# Designing a minibinder for a DUF4258 protein

This site poses a mixed chemical problem: small hydrophobic patches lie among charged and polar side chains. A binder must cover the greasy surface while giving nearby polar groups partners to replace the water they lose. The target is a DUF4258 domain-containing protein from the Microgenomates group, and the binder has 92 residues.

Target sequence: MPRYVYTLHAQLKLKKESAAKLGINKIKIEKIIQYPEALDESEKPVIIAIGKLTETLSLNVPYRKVKDKVRIITFYPARRGRYESKILSGR

Starting binder: MEESKIEELLKIFREEGPEAAVRAFAELVKKKAEEKGNEIALEDAADFSSPSSFAALLEEGTGAAPGALRLEEYSEEDFKKILKILASEYLR

This is the structural model for those sequences.
């Protein structure tokens, strides 16, 4: 298991009521990184893992690997749709 | 307080470009983290100095598609929005 390290920004967002209302927690974020529906690797060293949040929303999780750590920069919901199923990797 | 810092950073953005503004912000975060002994924020400052890491924060703030825009393609208004949030978190 890698060590997951959250930025202060990401930690503060996890404490907000809006995150709780959407079921966003560390377990969800880390599962999305482990089993993403899609990855955006166009801006390495940052990778954006994309996974299901609800029937209409995905969760985007930008992270980077630093030695034995996975640093989670932030996370944000977006509409489910063409990002995961299409040409996100190459536009 | 942090509003005056934000205006200084936006001046750098206008005069020297977005990468210079990001480096200046990262330096402010580093100094504050050292003053407060905040090791989490100290590590975060290194992330902020990375153009791809900061672009991810701009994508969060603007709703841009992942990888759609490079750092230099974001507007001053986009930068102002995310800098207000980050300054309130890191420079207090």
């Amino acid at each position: 298991m890698p060590r997951y390290v959250y930025t202060l920004h990401a930690q503060l967002k996890l404490k907000k009521e809006s995150a709780a209302k959407l079921g966003i927690n560390k377990i969800k974020i880390e599962k999305i990184i482990q089993y993403p529906e899609a990855l955006d690797e166009s801006e390495k060293p940052v990778i954006i893992a994309i996974g299901k949040l609800t029937e209409t929303l995905s969760l985007n999780v930008p992270y980077r690997k630093v030695k034995d750590k996975v640093r989670i920069i932030t996370f944000y919901p977006a509409r489910r749709g063409r990002y995961e199923s299409k040409i996100l990797s190459g536009r | 307080m942090e509003e005056s810092k934000i205006e200084e950073l936006l001046k750098i953005f206008r005069e020297e470009g977005p990468e210079a503004a990001v480096r200046a912000f990262a330096e402010l975060v580093k100094k504050k983290a050292e003053e407060k002994g905040n090791e989490i924020a100290l590590e975060d400052a290194a992330d902020f100095s990375s153009p791809s890491s900061f672009a991810a924060l701009l994508e969060e703030g603007t709703g841009a598609a992942p990888g759609a825009l490079r750092l230099e393609e974001y507007s001053e208004e986009d930068f102002k929005k995310i800098l207000k949030i980050l300054a309130s978190e890191y420079l207090r």

All structures and effects of sequence changes described here are inferred from computation, not measured. Each design modifies the baseline, the best design so far. Residues belong to the binder unless marked as the target's.

## Helix 4 and the loop beyond it

Would S52A with A65E disrupt binding to the target? No, the pair is predicted to enhance it. On helix 4, A52 keeps serine's contact with target V46 but leaves target E43. In the loop, E65 grazes target R82 and K86, where alanine had no steady partner. L69 also settles against target E43 and I48, E59 rests on target Y76, and P66 leaves target I48. Better packing or charge pairing may explain the gain, and both changes enter the baseline.

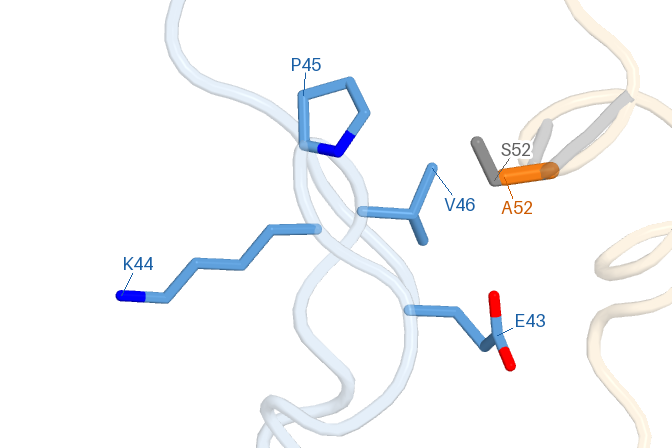
S52A beside target E43 and V46, with the old side chain gray, the new one orange and target residues blue. Only one of the repeated predictions is pictured each time, with dashes for its possible hydrogen bonds; some don't hold up in repeat predictions, and the text doesn't count them.

Does the E60R, R70K, E89K variant bind more tightly than the baseline? No, far less tightly in the prediction, which finds no reliable arrangement. Loop residue E60 had a salt bridge to target K13, R70 had one to target E43, and E89 on helix 5 hydrogen-bonded to target H9. Reversing the acids' charges near a target lysine plausibly causes repulsion.

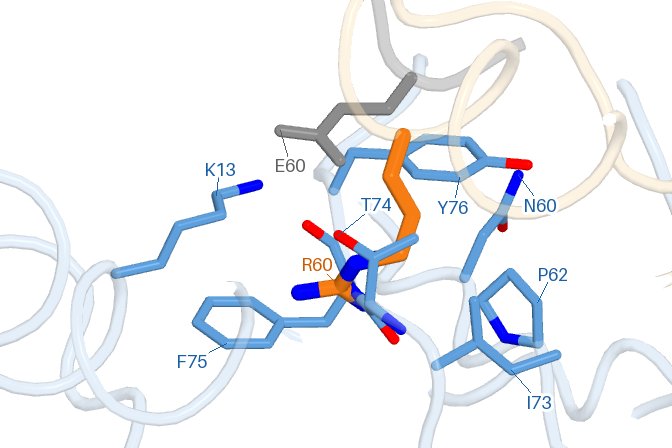
E60R overlaid on the baseline pose, near target K13, T74 and Y76.

## Helix 3 and the neighboring contacts

Do E43W and P66V help or hurt? They hurt predicted binding badly. E43 on helix 3 formed salt bridges with target K69 and R71, whereas tryptophan only rests against the arginine. In the loop, V66 trades proline's contact with target K86 for target D40, I48, I50 and N60. The binder shifts, and the new packing apparently fails to repay the losses.

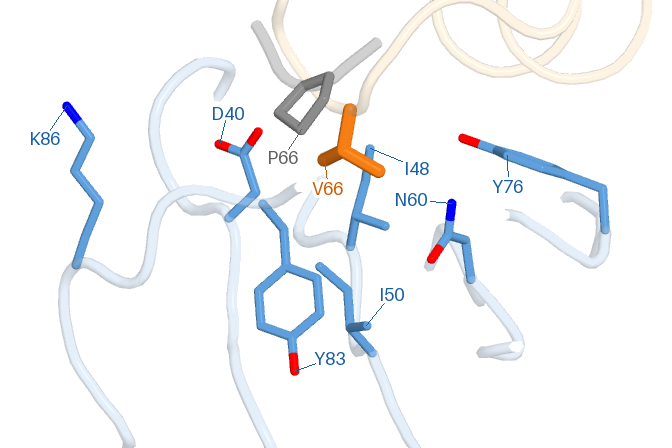
P66V among target D40, I48, I50, N60 and K86.

Does the binder hold the target more tightly with D44N, E65A and R70H? No; predicted binding is far weaker, and the binder's placement is uncertain. D44 on helix 3 paired with target R71 and hydrogen-bonded to the backbone of target L8. Asparagine keeps the shape without the charge, a likely cost, although the loop also gives up the charges of E65 and R70.

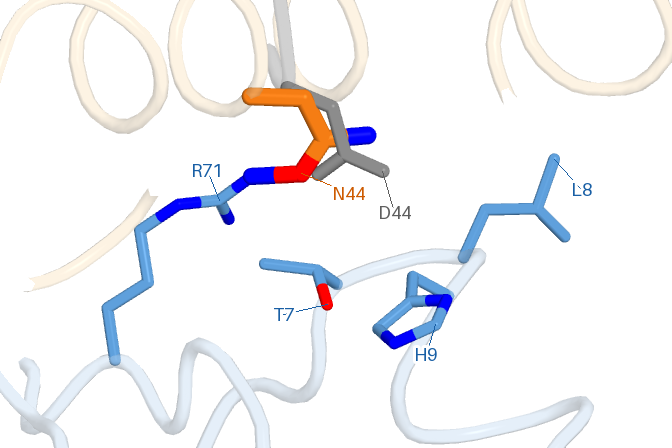
D44N beside target T7, L8, H9 and R71.

Would E43D, L57E and E59Q disrupt binding? Yes, severely, according to the prediction. The shorter D43 hardly reaches target R71. L57 on helix 4 lay against target H9, I73 and T74; glutamate gains a hydrogen bond to the histidine but leaves the threonine. Q59 preserves the loop's contacts with target Y76. Lost salt bridges and a charge beside hydrophobic target I73 are plausible costs.

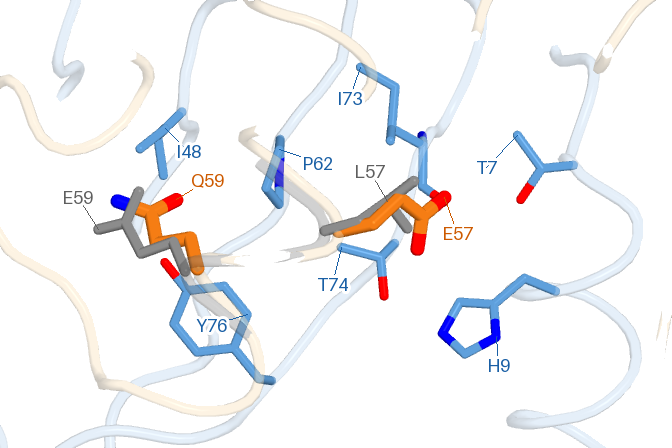
L57E and E59Q near target H9, I73, T74 and Y76.

Does the I40Y, E43Y variant bind more tightly than the baseline? No, it is expected to bind far less tightly, and no dependable complex emerges. On helix 3, I40 touched target L8 while E43 paired with target K69 and R71. The bulky rings may crowd this edge of the site.

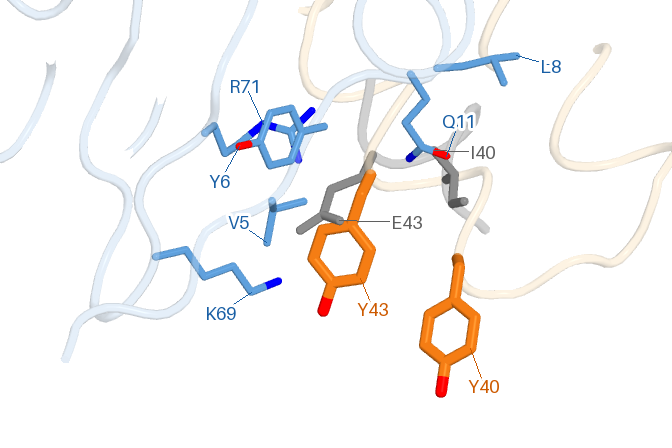
I40Y and E43Y overlaid on the baseline pose, near target L8, K69 and R71.

## Around the target's histidine

Do E60W and E89T help or hurt? They hurt greatly in the prediction, leaving the pose unresolved. Both glutamates hydrogen-bonded to target H9, and E60 also bonded to target K13 and T74. Tryptophan offers no negative charge, and threonine may be too short to reach from helix 5.

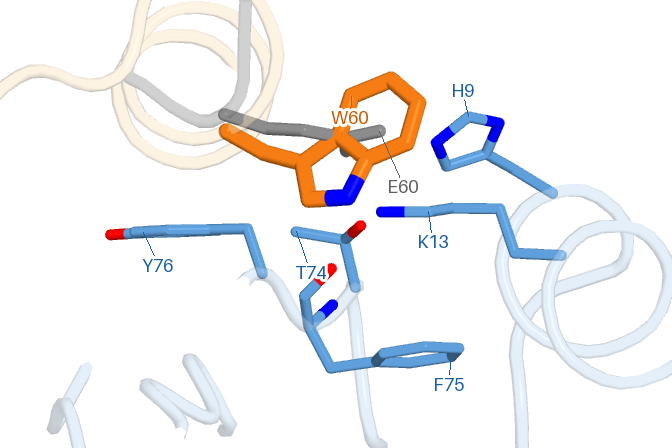
E60W overlaid on the baseline pose, near target H9, K13 and T74.

Is the target held more tightly with A52V and Y90E? No; modelled binding is much weaker, with no trustworthy pose. A52 touched target V46, while Y90 on helix 5 covered target L8 and H9 and hydrogen-bonded to their backbone. Losing that ring and its hydroxyl is the likelier cost, though the pair does not isolate it.

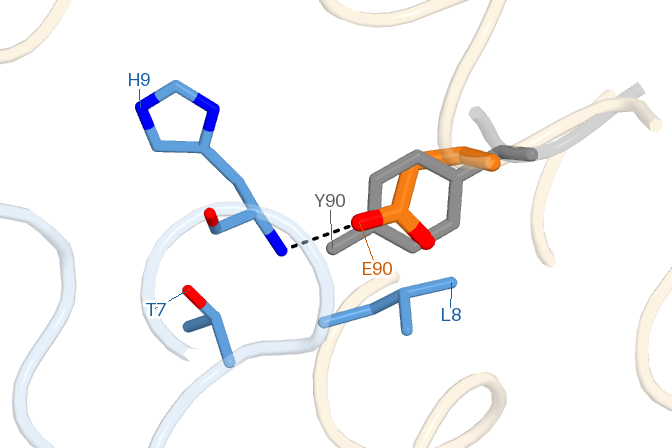
Y90E beside target T7, L8 and H9.

## The target's strands and their borders

Would A56S, L69P and R70E disrupt binding? Yes, predicted binding weakens. On helix 4, S56 keeps alanine's contact with target P62. In the loop, proline loses leucine's hold on target E43 and I48, and E70 puts a negative charge beside target E43 where arginine made a salt bridge. Both loop changes look costly.

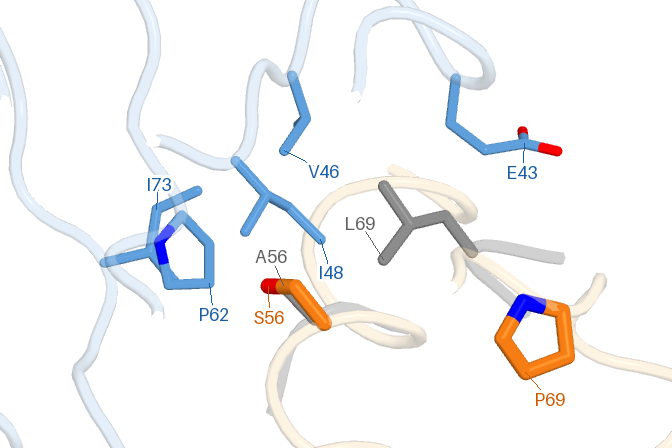
A56S and L69P near target E43, I48 and P62.

Does the E43Y, A52H, P66R variant bind more tightly than the baseline? No, about as tightly in the prediction, and it is not kept. Y43 gives up glutamate's salt bridges and only brushes target R71, while R66 loses proline's contact with target K86. H52 still touches target V46 and adds a hydrogen bond to target E43, which may compensate. The binder's E43 is therefore replaceable in at least one setting.

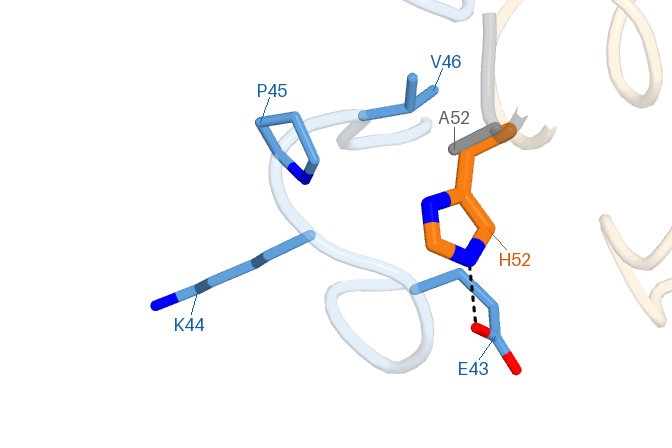
A52H beside target E43 and V46.

Do A52G, E60L and E89R help or hurt? They hurt predicted binding sharply, and the binder cannot be placed reliably. Glycine removes the methyl group touching target V46 and may loosen helix 4. Leucine cannot reproduce E60's polar bonds, and arginine reverses a charge beside target H9.

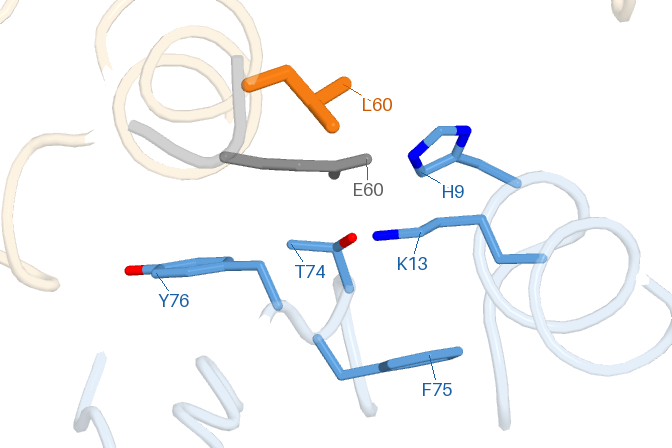
E60L overlaid on the baseline pose, near target H9, K13 and T74.

Does the binder grip the target more tightly with M1S, S53A and A68K? Yes, it is predicted to, and all three join the baseline. Positions 1 and 68 have no lasting target contact before or after. On helix 4, A53 skims target V46 and I73 as serine did, but no longer target R64, and P66 gains contact with target R82. Alanine may suit the helix and its hydrophobic neighbors, but the contacts explain little.

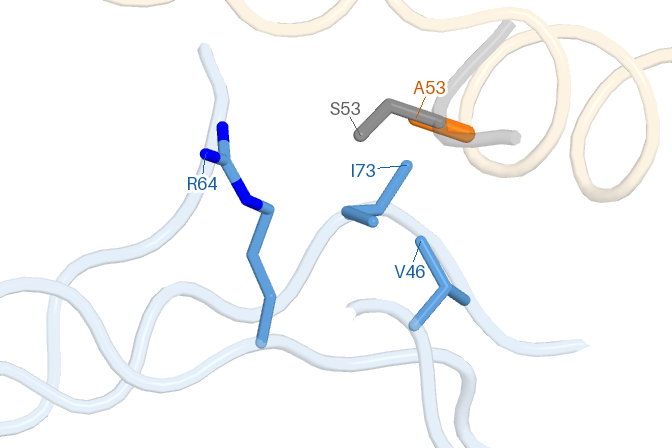
S53A near target V46, R64 and I73.

Would A53T and L69K disrupt binding? No, predicted binding looks undisturbed, and the baseline stays. T53 sits more firmly on target I73 than alanine did, while K69 loses leucine's contacts with target E43 and I48. P66 moves from target R82 to target D40 and I48, perhaps offsetting that loss.

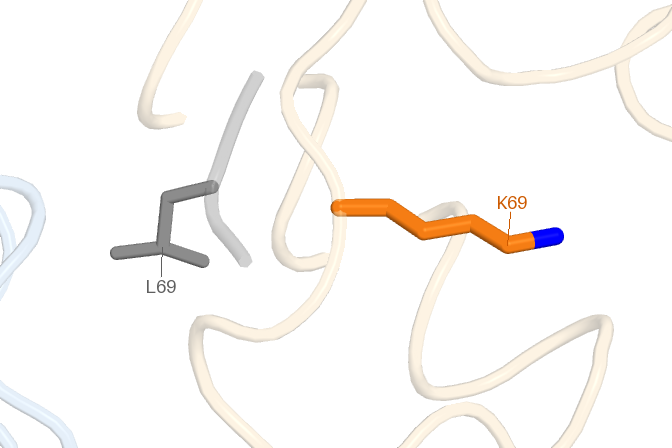
L69K with the old binder overlaid on the new pose and no target residue close enough to draw.

## The charged and polar contacts

Does the E43F, L86R variant bind more tightly than the baseline? No, far less tightly by prediction, with no settled pose. Phenylalanine cannot form E43's salt bridges to target K69 and R71. On helix 5, arginine replaces a leucine that lay against target H9, where a long, charged side chain may fit poorly.

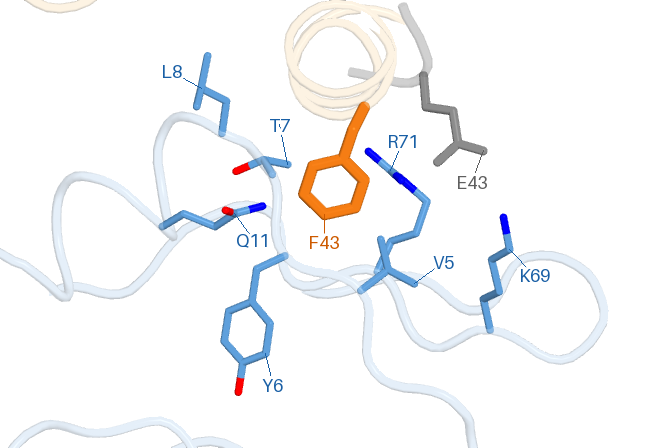
E43F overlaid on the baseline pose, near target K69 and R71.

Do E43D, A56L and E60F help or hurt? They hurt modelled binding heavily. L56 extends alanine's contact with target P62 to target V46 and I48. However, D43 scarcely meets target R71, and F60 keeps none of glutamate's contacts. Y90 also loses its bond to the backbone of target L8. Extra hydrophobic contact seems unable to replace these polar bonds.

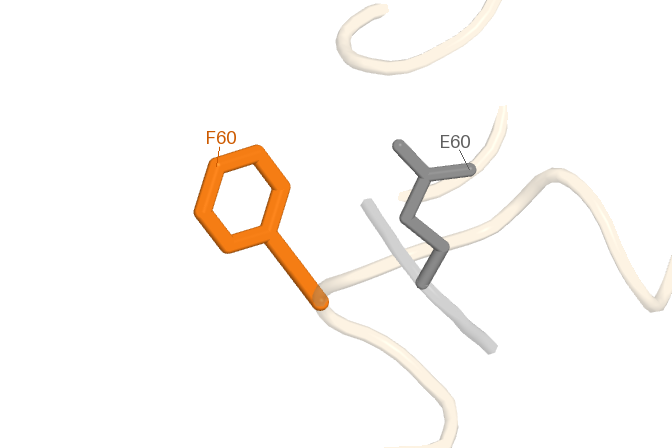
E60F with the old binder overlaid on the new pose and no target residue within drawing range.

Is the target bound more tightly with A52V and E60K? Yes, predicted binding is tighter, and both enter the baseline. V52 touches target E43 as well as target V46. K60 abandons glutamate's network and makes a backbone hydrogen bond to target Y76. The binder shifts, and E59 exchanges its hydrogen bond to target Y76 for bonds to target H9 and T74 and a salt bridge with target K13. This suggests that the site wants an acid, which either loop position can supply.

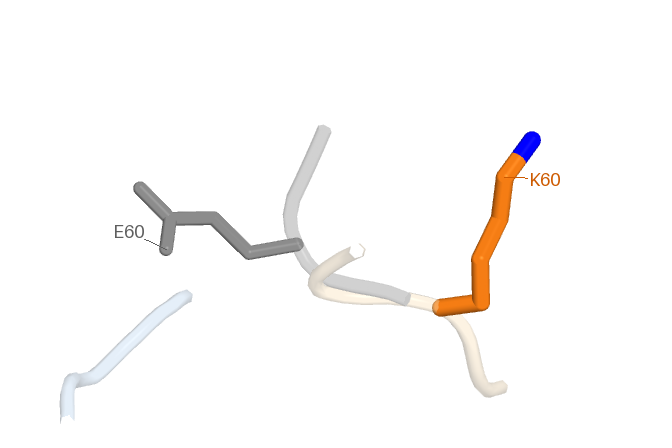
E60K with the old binder overlaid on the new pose and no target residue near enough to show.

## Along the target's helix and across to its strands

Would A46E and E89Q disrupt binding? No, computed binding is essentially unchanged, and neither is kept. Position 46 on helix 3 has no steady target partner either way. Q89 retains the hydrogen bond to target H9 and the packing against target H9 and L12, so these contacts seem not to require a charge.

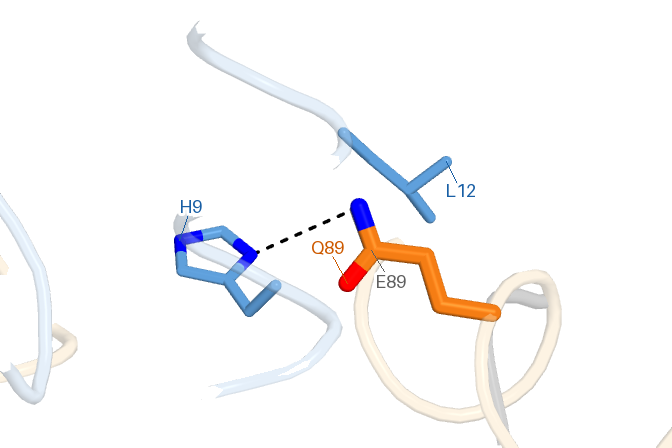
E89Q beside target H9 and L12.

Does the D44T, L57Q variant bind more tightly than the baseline? No, it is predicted to bind far less tightly, and its position is unclear. Threonine lacks the charge that paired D44 with target R71. Glutamine puts a polar amide where leucine covered target H9, I73 and T74. Either could account for the loss.

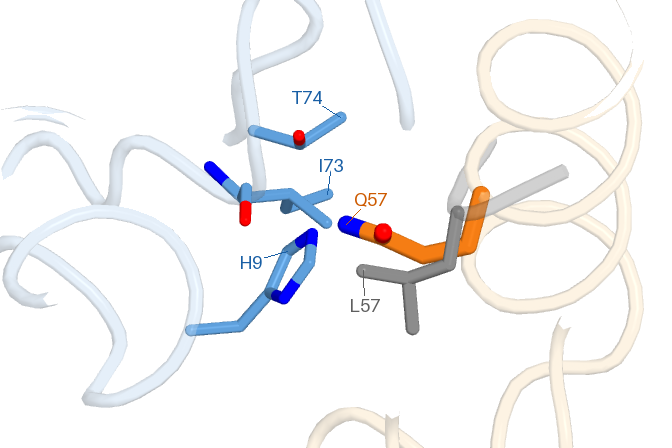
L57Q overlaid on the baseline pose, near target H9, I73 and T74.

Do L69K and E89Q help or hurt? They hurt predicted binding greatly, although each appeared earlier in a neutral design. Q89 keeps glutamate's contacts, but K69 loses leucine's packing on target E43, V46 and I48, and E59 loses its hydrogen bonds to target H9 and T74. In the shifted pose, L69 may anchor the loop that positions E59.

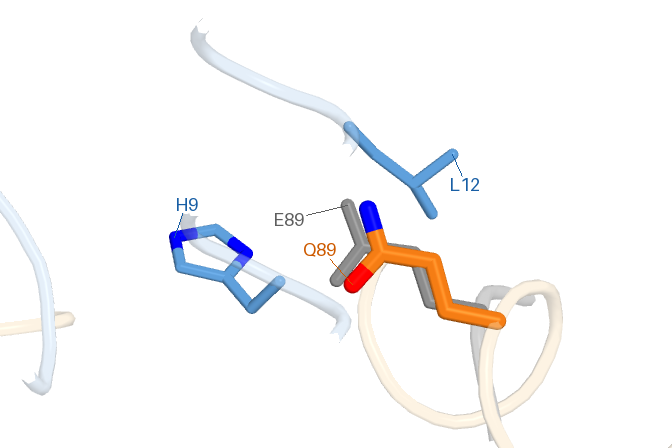
E89Q with target H9 and L12.

## The whole interface

The best design carries M1S, S52V, S53A, E60K, A65E and A68K. It is predicted to bind far better than the starting binder, with a confidently modelled interface.

Final binder: SEESKIEELLKIFREEGPEAAVRAFAELVKKKAEEKGNEIALEDAADFSSPVAFAALLEKGTGAEPGKLRLEEYSEEDFKKILKILASEYLR

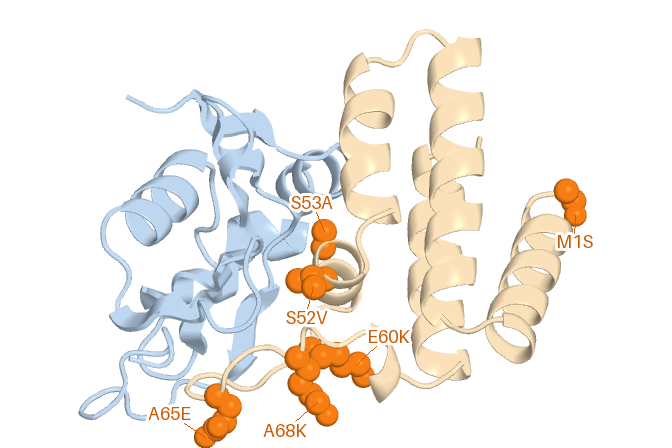
The final complex, with the target pale blue, the binder pale orange and side chains that differ from the start as orange spheres.

The predictions favor acids on helix 3, with E43, D44 and D47 facing the basic patch of target R64, K69 and R71. They also favor a loop glutamate, at 59 or 60, that reaches target H9, K13 and T74. Farther along the loop, E65 pairs with target K86 and R70 with target E43.

The favored packing is mostly hydrophobic: I40 on target L8, V52 and L69 around target V46, A56 on target P62, and L57 on target I73. L86 and Y90 lie against target H9, joined by a hydrogen-bonding side chain at 89, where glutamate is the safer choice.

Because the changes come in groups, individual roles remain inferences. Still, the predictions argue against neutralizing D44, making L57 polar, removing Y90's ring or placing an acid opposite target E43. They also discourage giving up the contacts of E43, L69 or the loop glutamate unless another contact compensates.